# A minibinder interface on a tail assembly chaperone

A tryptophan, set in a helix just ahead of an arginine, is the most distinctive residue of this site on the target, a tail assembly chaperone. The rest of the site mixes nonpolar and charged side chains from helices and loops. No experiments contribute here: all structures and binding effects are computed predictions.

Target sequence: MATTRTSKAAAQAEDAAEEAVDEVWLKLQTENHIPPIVIKAPGHDVLTLVEPTKDQIDAWRNAKDVEAGERALFGDQFDLVHEIFDNKPVHIWENFNVMYLKHMFGTTGDDDLKG

Starting binder sequence: MSEEEEKRREARRILRKAAKMAKRMLEKGVVDKAEIKEILDKLKRVIELMGIKSVAIKELLELAEKKLENADDPESLIVVEYMVLKLAEMLERR

Predicted complex (target, then binder):
């Protein structure tokens, strides 16, 4: 008799622990997810700017000039950013920079400012 | 000298100082909330004196001010520092 029963409490605790681990990783992946910025400028490859990784933020922290910061944030898309925007009217570059910063670094409290 | 010319001269003087402060802070690799606040206040004054109407510049100023209010850690301060550098760059073109 005792050899065929598993404690209901023990089985529930194991299931709860396994489910809690899955929930933590899923929560980390999904909360505050920032989708990529995708720009399809005529005559250019598609520009895709993903949320900076921890390593990119660390490199950005160590940047000593604006170009180094841009290289850290844009990664392998840096050359394409400048190919697209360098020969455009300056207000387009200004609009791009504001959009990027709001998208990547806007906080929940900034939703009122986006209004 | 006209009032508009006086405002423009004052704005350029303030902008030069703010840009120098921002560049120096970046070169040293040190972020300081009080110094960033001082630079932002100077840039806000420049925007007012020059009568800047650019939506992008005004939105960036507002974003930087809001972000700074809640920035106490180095990573958040770096974000605001970068916003300040971009804002100064945009104003220097005017």
């Amino acid at each position: 008799m005792a050899t065929t029963r598993t404690s209901k409490a023990a089985a529930q605790a194991e299931d709860a622990a396994e489910e809690a681990v899955d929930e933590v990783w899923l929560k980390l992946q999904t909360e505050n997810h920032i989708p990529p910025i995708v720009i399809k400028a005529p005559g250019h490859d598609v520009l895709t700017l993903v949320e900076p990784t921890k390593d990119q933020i660390d490199a950005w922290r160590n940047a000593k000039d604006v170009e180094a910061g841009e290289r850290a944030l844009f990664g392998d898309q840096f050359d394409l950013v400048h190919e697209i925007f360098d020969n455009k009217p300056v207000h387009i570059w200004e609009n791009f920079n504001v959009m990027y910063l709001k998208h990547m670094f806007g906080t929940t409290g900034d939703d009122d400012l986006k209004g | 000298m006209s009032e508009e010319e006086e405002k423009r001269r004052e704005a350029r003087r303030i902008l030069r100082k703010a840009a120098k402060m921002a560049k120096r802070m970046l070169e040293k690799g040190v972020v300081d909330k009080a110094e960033i606040k001082e630079i932002l206040d100077k840039l806000k004054r420049v925007i007012e004196l020059m009568g800047i109407k650019s939506v992008a510049i005004k939105e960036l100023l507002e974003l930087a001010e809001k972000k700074l209010e809640n920035a106490d850690d180095p990573e958040s301060l770096i974000v605001v520092e970068y916003m300040v550098l971009k804002l100064a760059e945009m104003l220097e073109r005017r």

The 94-residue binder meets the target mainly through helices 3 and 4, with a contribution from helix 1. Each candidate is compared with the parent sequence, meaning the best design so far. Mutations always refer to the binder, and target residues are identified as such.

## Helix 4 and the center of the site

The first candidate carries E81→R, at a helix 4 glutamate with no lasting target contact. With this mutation in place, the parent sequence is predicted to be outperformed as a binder. The arginine only grazes target R61, but binder K86 now reaches target L101, and binder E75 no longer lies near the like-charged target D58. The benefit may therefore be indirect. R81 is carried forward.

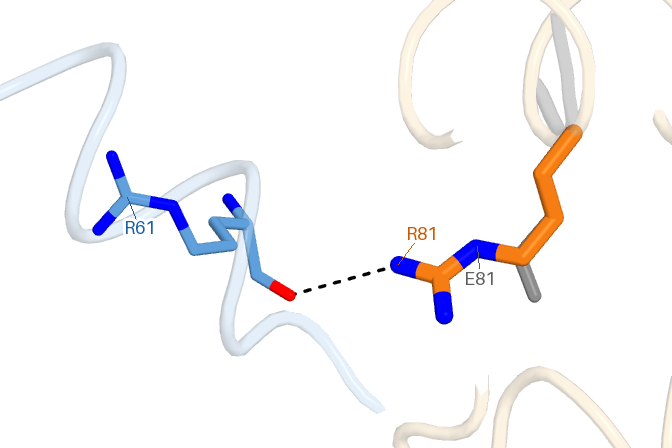
E81→R beside target R61, with the old side chain in gray, the new one in orange and the target in blue. Here and below, any dashes link polar atoms that lie close in one sampled model; the discussion ignores those that don't recur across predictions.

K86→Y replaces a helix 4 lysine that forms a salt bridge with target E70, hydrogen-bonds to target N97 and lies against target L101. What it produces is much weaker predicted binding. The tyrosine hydrogen-bonds to both polar partners and adds packing against target V66, yet these apparently cannot replace the charge pair. K86 stays.

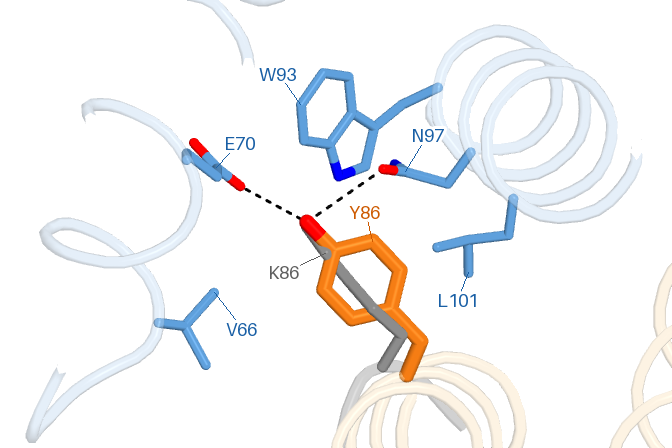
K86→Y among target V66, E70, W93, N97 and L101.

A56→S, K67→V and Y82→H come together. On helix 3, A56 rests against target E94 and K67 hydrogen-bonds to the backbone of target F105; on helix 4, Y82 contacts target W60, L73 and L101. For this binder, the combination is expected to hinder binding, and it is discarded. S56 gains a hydrogen bond to target N95, but V67 loses the backbone bond and H82 no longer reaches target L73. Either loss could be responsible.

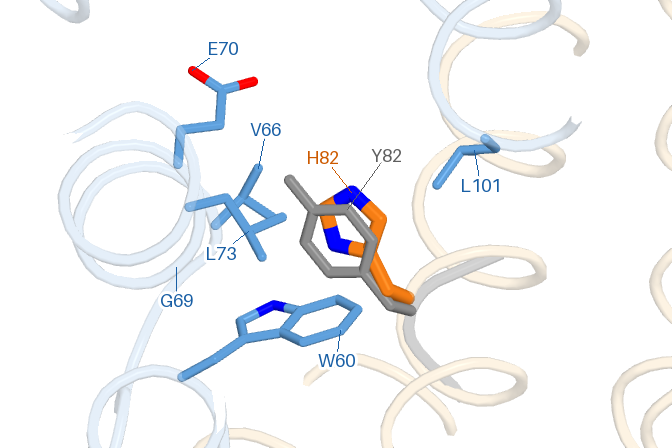
Y82→H with target W60, L73, L101 and their neighbors.

## Target W60, R61 and the adjoining loop

L26→Y, I78→Y and V79→F put rings at aliphatic positions. L26, on helix 1, lies against target K64 and D65; on helix 4, I78 meets target W60 and R61, and V79 meets target W60 and F105. Introduced into the binder, they compromise modelled affinity and are dropped. The rings retain those partners and Y26 adds target A63, while binder L63 loses target L101. The extra bulk may shift how the helices sit.

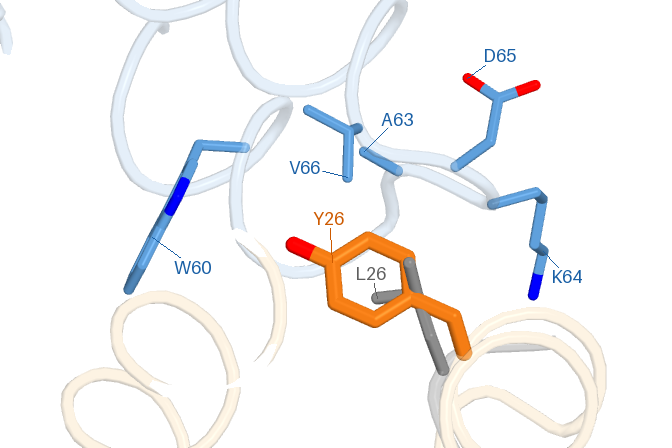
L26→Y near target A63, K64 and D65.

L26→E and I78→E place acids where the leucine meets target K64 and D65 and the isoleucine meets target W60 and R61. The predicted effect is strongly unfavorable for binding, and neither is kept. E26 only skims the loop, and E78 retains target R61 but loses target W60. Nearby positive charges seem not to compensate for the loss of nonpolar packing.

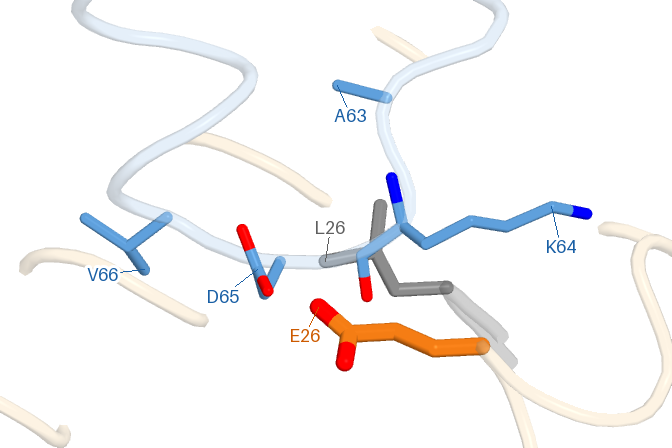
L26→E alongside target A63, K64, D65 and V66.

The next candidate combines L26→R, K66→E and E75→R. L26 rests on the target loop, K66 of helix 3 brushes target D111, and E75 of helix 4 forms a salt bridge with target R61. If these mutations are made, the parent sequence is predicted to be by far the better binder, so it stands. No reliable bound arrangement emerges, leaving repulsion between R75 and target R61 as only a conjecture.

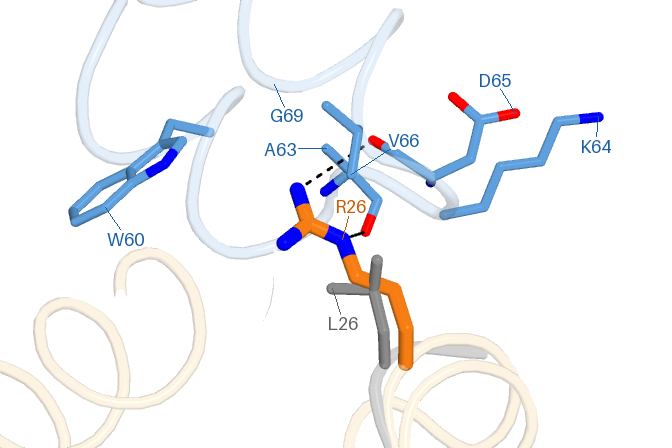
L26→R with target W60, K64, D65 and nearby residues.

P74→E, I78→F and L85→M all lie on helix 4. P74 has no persistent partner in the parent sequence, I78 contacts target W60 and R61, and L85 contacts target V66. What they produce is tighter computed binding, and all three are adopted. F78 and M85 keep the same partners, and E74 remains unengaged. Elsewhere, binder S54 and I57 now meet target E94, suggesting better overall seating, though no single mutation can be credited.

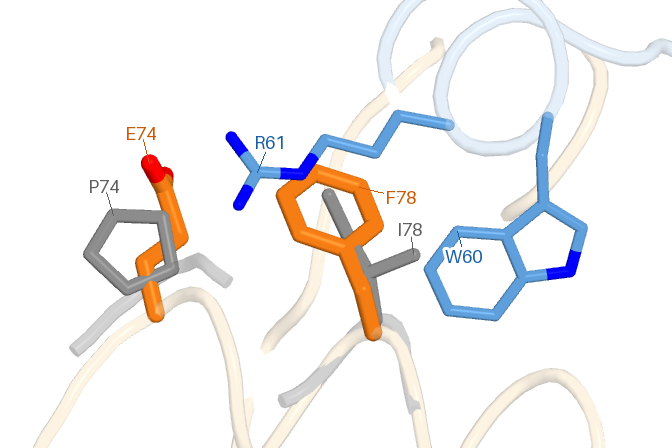
I78→F and P74→E with target W60 and R61.

L26→Q, Y82→D and E89→R alter the leucine on the target loop, the tyrosine against target W60, G69, L73 and L101, and a helix 4 glutamate close to target E70. For this binder, the set is predicted to hinder binding severely and is rejected. The complex cannot be modelled with confidence. A plausible cause is the cost of burying an aspartate among the tyrosine's nonpolar neighbors.

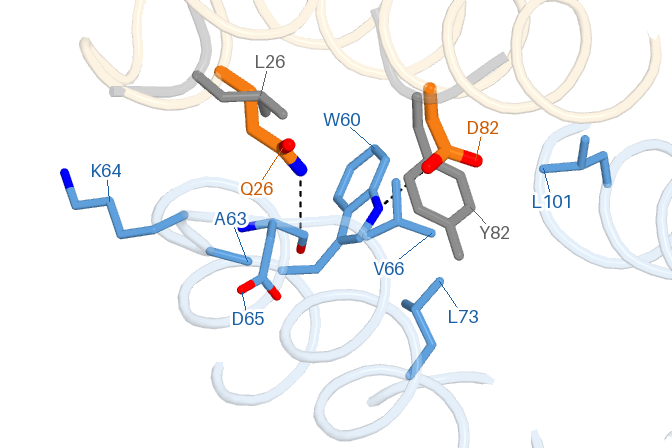
Y82→D and L26→Q with target W60, K64, D65, L73 and L101.

## The ends of helix 4 and the helix 1 contact

E75→F, R93→Y and R94→H sit at opposite ends of helix 4. E75 now only grazes target R61, R93 skims target V90 and W93, and the terminal R94 forms a salt bridge with target E94. Introduced together, they improve predicted affinity and join the parent sequence. F75 lies against target I57, W60 and F105, Y93 settles on target V90, and H94 hydrogen-bonds to target E94. The new nonpolar coverage by F75 is a likely contributor, although it is not tested alone.

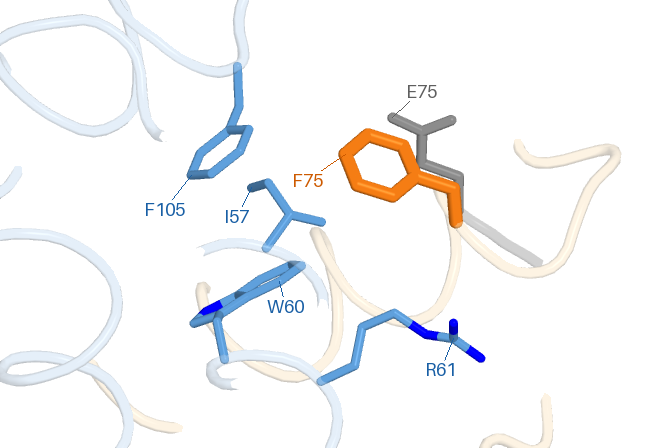
E75→F among target I57, W60, R61 and F105.

L26→A shortens the side chain against target K64 and D65, while M90→L changes a helix 4 residue against target E94 and N97. The computed effect is favorable for binding, and both are retained. A26 keeps only target K64, and L90 only target E94, but binder M83 gains target L101 and binder E89 gains target V66. Shorter side chains may let helix 4 settle more closely.

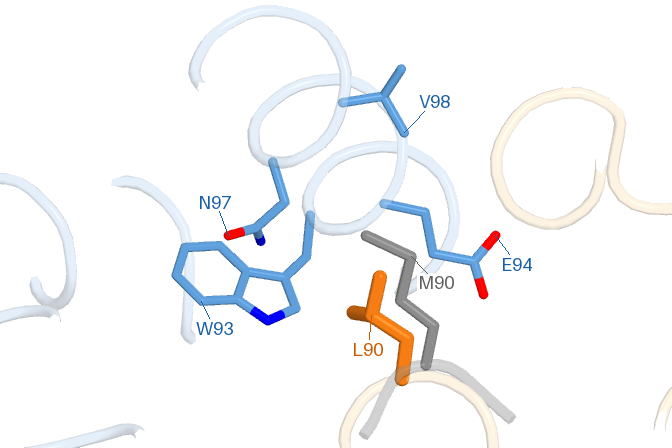
M90→L beside target W93, E94, N97 and V98.

## The aromatic patch and the polar groups beside it

L60→I changes a helix 3 residue in marginal contact with target V98 and L101, and V79→W enlarges the valine against target W60 and F105. With these mutations, the parent sequence is expected to remain the better binder, and it is kept. I60 packs more fully and W79 retains both aromatic partners, but binder F75 loses target F105. The indole may crowd the neighboring ring.

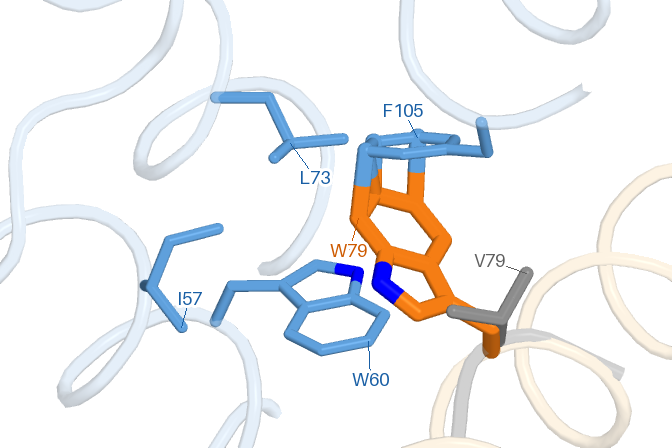
V79→W with target I57, W60, L73 and F105.

K67→Y and V79→Y replace that same valine and a lysine that bonds to the backbone of target F105 and pairs with target D110. What they produce is weaker modelled binding, so neither is adopted. Y67 keeps the backbone bond but lacks the salt bridge. Y79 adds a hydrogen bond to the backbone of target L101, while binder L63 and M83 lose contact with that residue. Lost charge, excess bulk or both may be responsible.

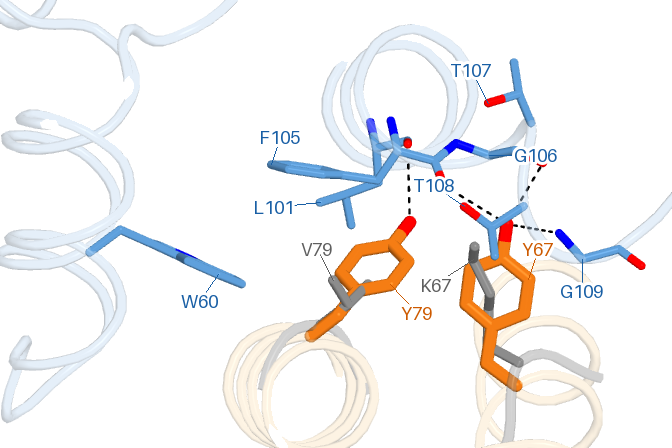
K67→Y and V79→Y near target W60, L101 and F105.

K86→R exchanges one cation for another at the position that engages target E70 and N97. For this binder, the mutation is predicted to hinder binding, and lysine stays. Arginine preserves the salt bridge and hydrogen bond, but binder R81 loses a hydrogen bond to the backbone of target R61, and binder F75 trades target F105 for target I57. Charge alone appears insufficient, and the larger group may displace the helix.

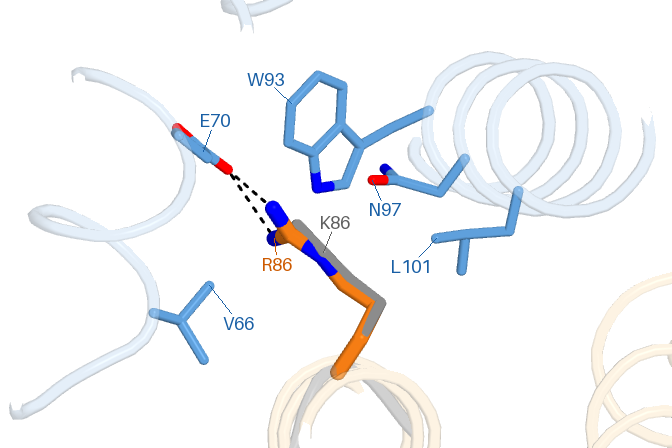
K86→R among target V66, E70, W93, N97 and L101.

F78→L removes the ring lying against target W60 and R61. Introduced into the binder, it leaves predicted affinity about the same. Leucine keeps both partners, although binder F75 loses target F105, which suggests that position 78 needs nonpolar bulk more than aromaticity. The parent sequence retains F78.

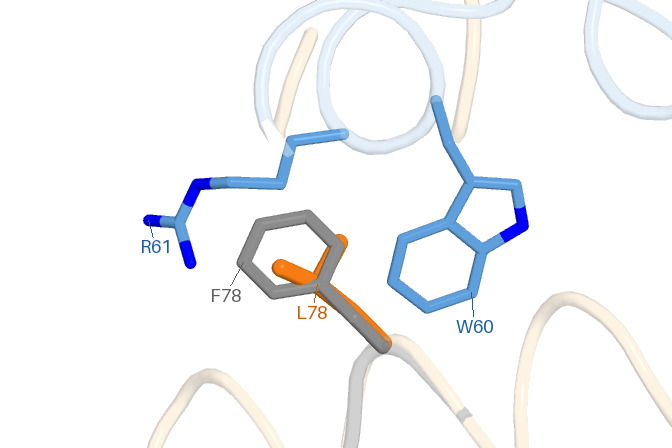
F78→L beside target W60 and R61.

## The combined face of helices 3 and 4

K42→L, L63→F and M85→Q span three helices. K42, on helix 2, has no regular target partner, L63 contacts target L101 and K102, and M85 contacts target D65 and V66. The predicted effect is highly unfavorable for binding, and the candidate is set aside. Without a dependable model of the complex, crowding at position 63 and added polarity at position 85 remain only possibilities.

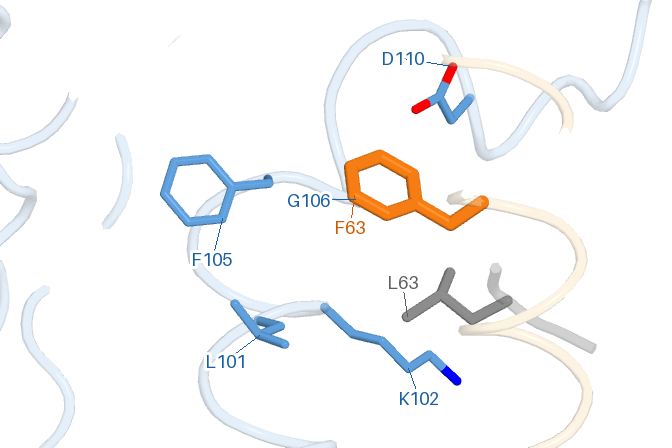
L63→F with target L101, K102, F105, G106 and D110.

S54→N and I57→N alter a loop serine and a helix 3 isoleucine that both engage target E94, while K86→R again replaces the partner of target E70 and N97. If all three are made, the parent sequence is expected to bind far better, and it stands. The binder finds no well-defined placement. Because R86 alone costs less, the asparagines probably add to the penalty.

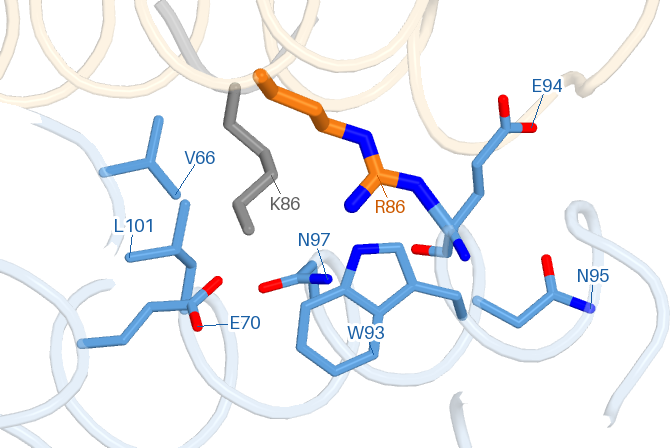
K86→R with target E70, E94, N95, N97 and their neighbors.

L60→V, K86→E and L90→F change the leucine skimming target V98 and L101, the lysine bonded to target E70 and N97, and the leucine on target E94. What they produce is much weaker computed binding, and none is kept. V60 stays marginal and F90 adds target N97, but E86 loses the lysine's bonds and faces the like-charged target E70. That charge reversal is the likeliest cause.

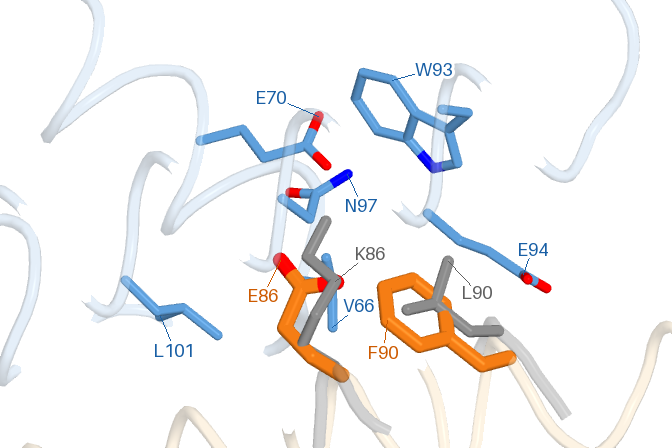
K86→E and L90→F near target E70, W93, E94 and N97.

E59→F replaces a helix 3 glutamate that brushes target V98, and Y82→N shrinks the residue against target W60, G69, L73 and L101. For this binder, the pair is predicted to hinder binding and is dropped. F59 packs against target V98, K102 and L113. N82 hydrogen-bonds to the backbone of target W60 but loses the other partners, and binder F75 leaves the aromatic patch. These central losses seem to outweigh the added packing.

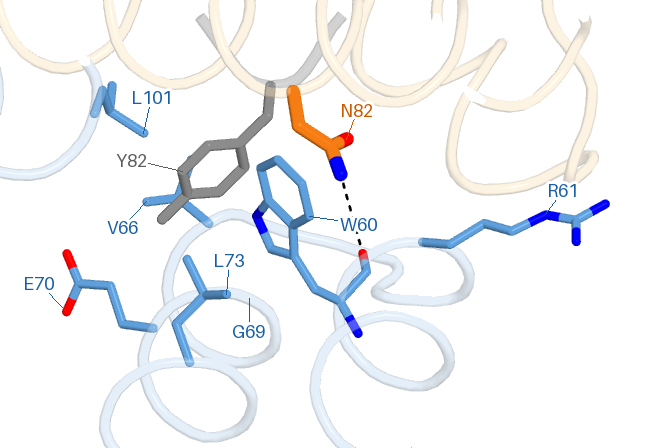
Y82→N amid target W60, G69, L73 and L101.

A26→S, L63→M and K86→Y replace the alanine on target K64, the leucine on target L101 and K102, and the lysine engaging target E70 and N97. Introduced into the binder, they severely compromise predicted affinity, leaving the parent sequence unchanged. The new contacts are too uncertain to read, but the result is consistent with the large penalty for Y86 alone.

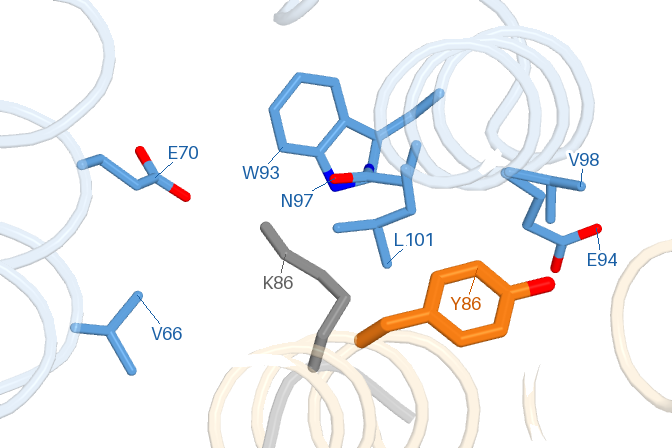
K86→Y with target V66, E70, N97, L101 and surrounding residues.

## The whole interface

The best design overall carries L26→A, P74→E, E75→F, I78→F, E81→R, L85→M, M90→L, R93→Y and R94→H. It is predicted to bind far better than the starting design, and its interface is modelled with confidence.

Final binder sequence: MSEEEEKRREARRILRKAAKMAKRMAEKGVVDKAEIKEILDKLKRVIELMGIKSVAIKELLELAEKKLENADDEFSLFVVRYMVMKLAELLEYH

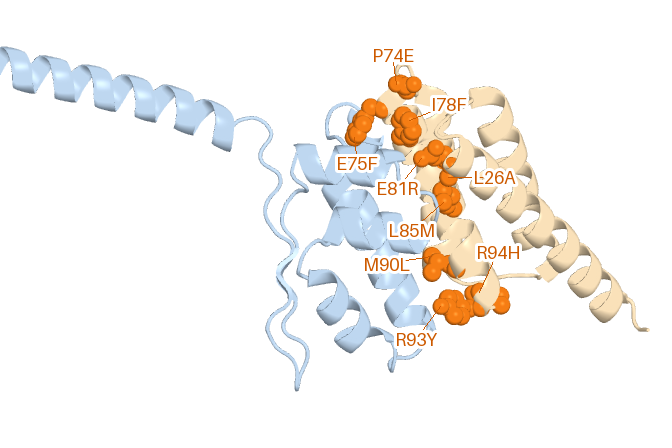
The final complex, with the target in pale blue, the binder in pale orange and side chains that differ from the start as orange spheres.

The predictions favor a fitted nonpolar face on helix 4 over target W60, L73, L101 and F105. That face has tyrosine at binder position 82, phenylalanine at 75, phenylalanine or leucine at 78, and a small valine at 79, supported by L63, M83 and M85. The clearest preference is for lysine at 86, facing target E70 and N97, where even arginine falls short. Arginine at 81 is favored over glutamate in isolation, whereas A26, L90 and the other adopted mutations have support only in combination. At the edges, binder K67 engages target F105 and D110, and binder S54, I57 and H94 meet target E94.

The predictions argue against replacing K86 and, with the caveat that other mutations accompany each test, against rings at 79, smaller polar residues at 82, an acid at 78 and polar or charged side chains at 26. Added contacts alone do not assure tighter predicted binding, and side chains that leave the central packing and the lysine's charge pair intact tend to fare best.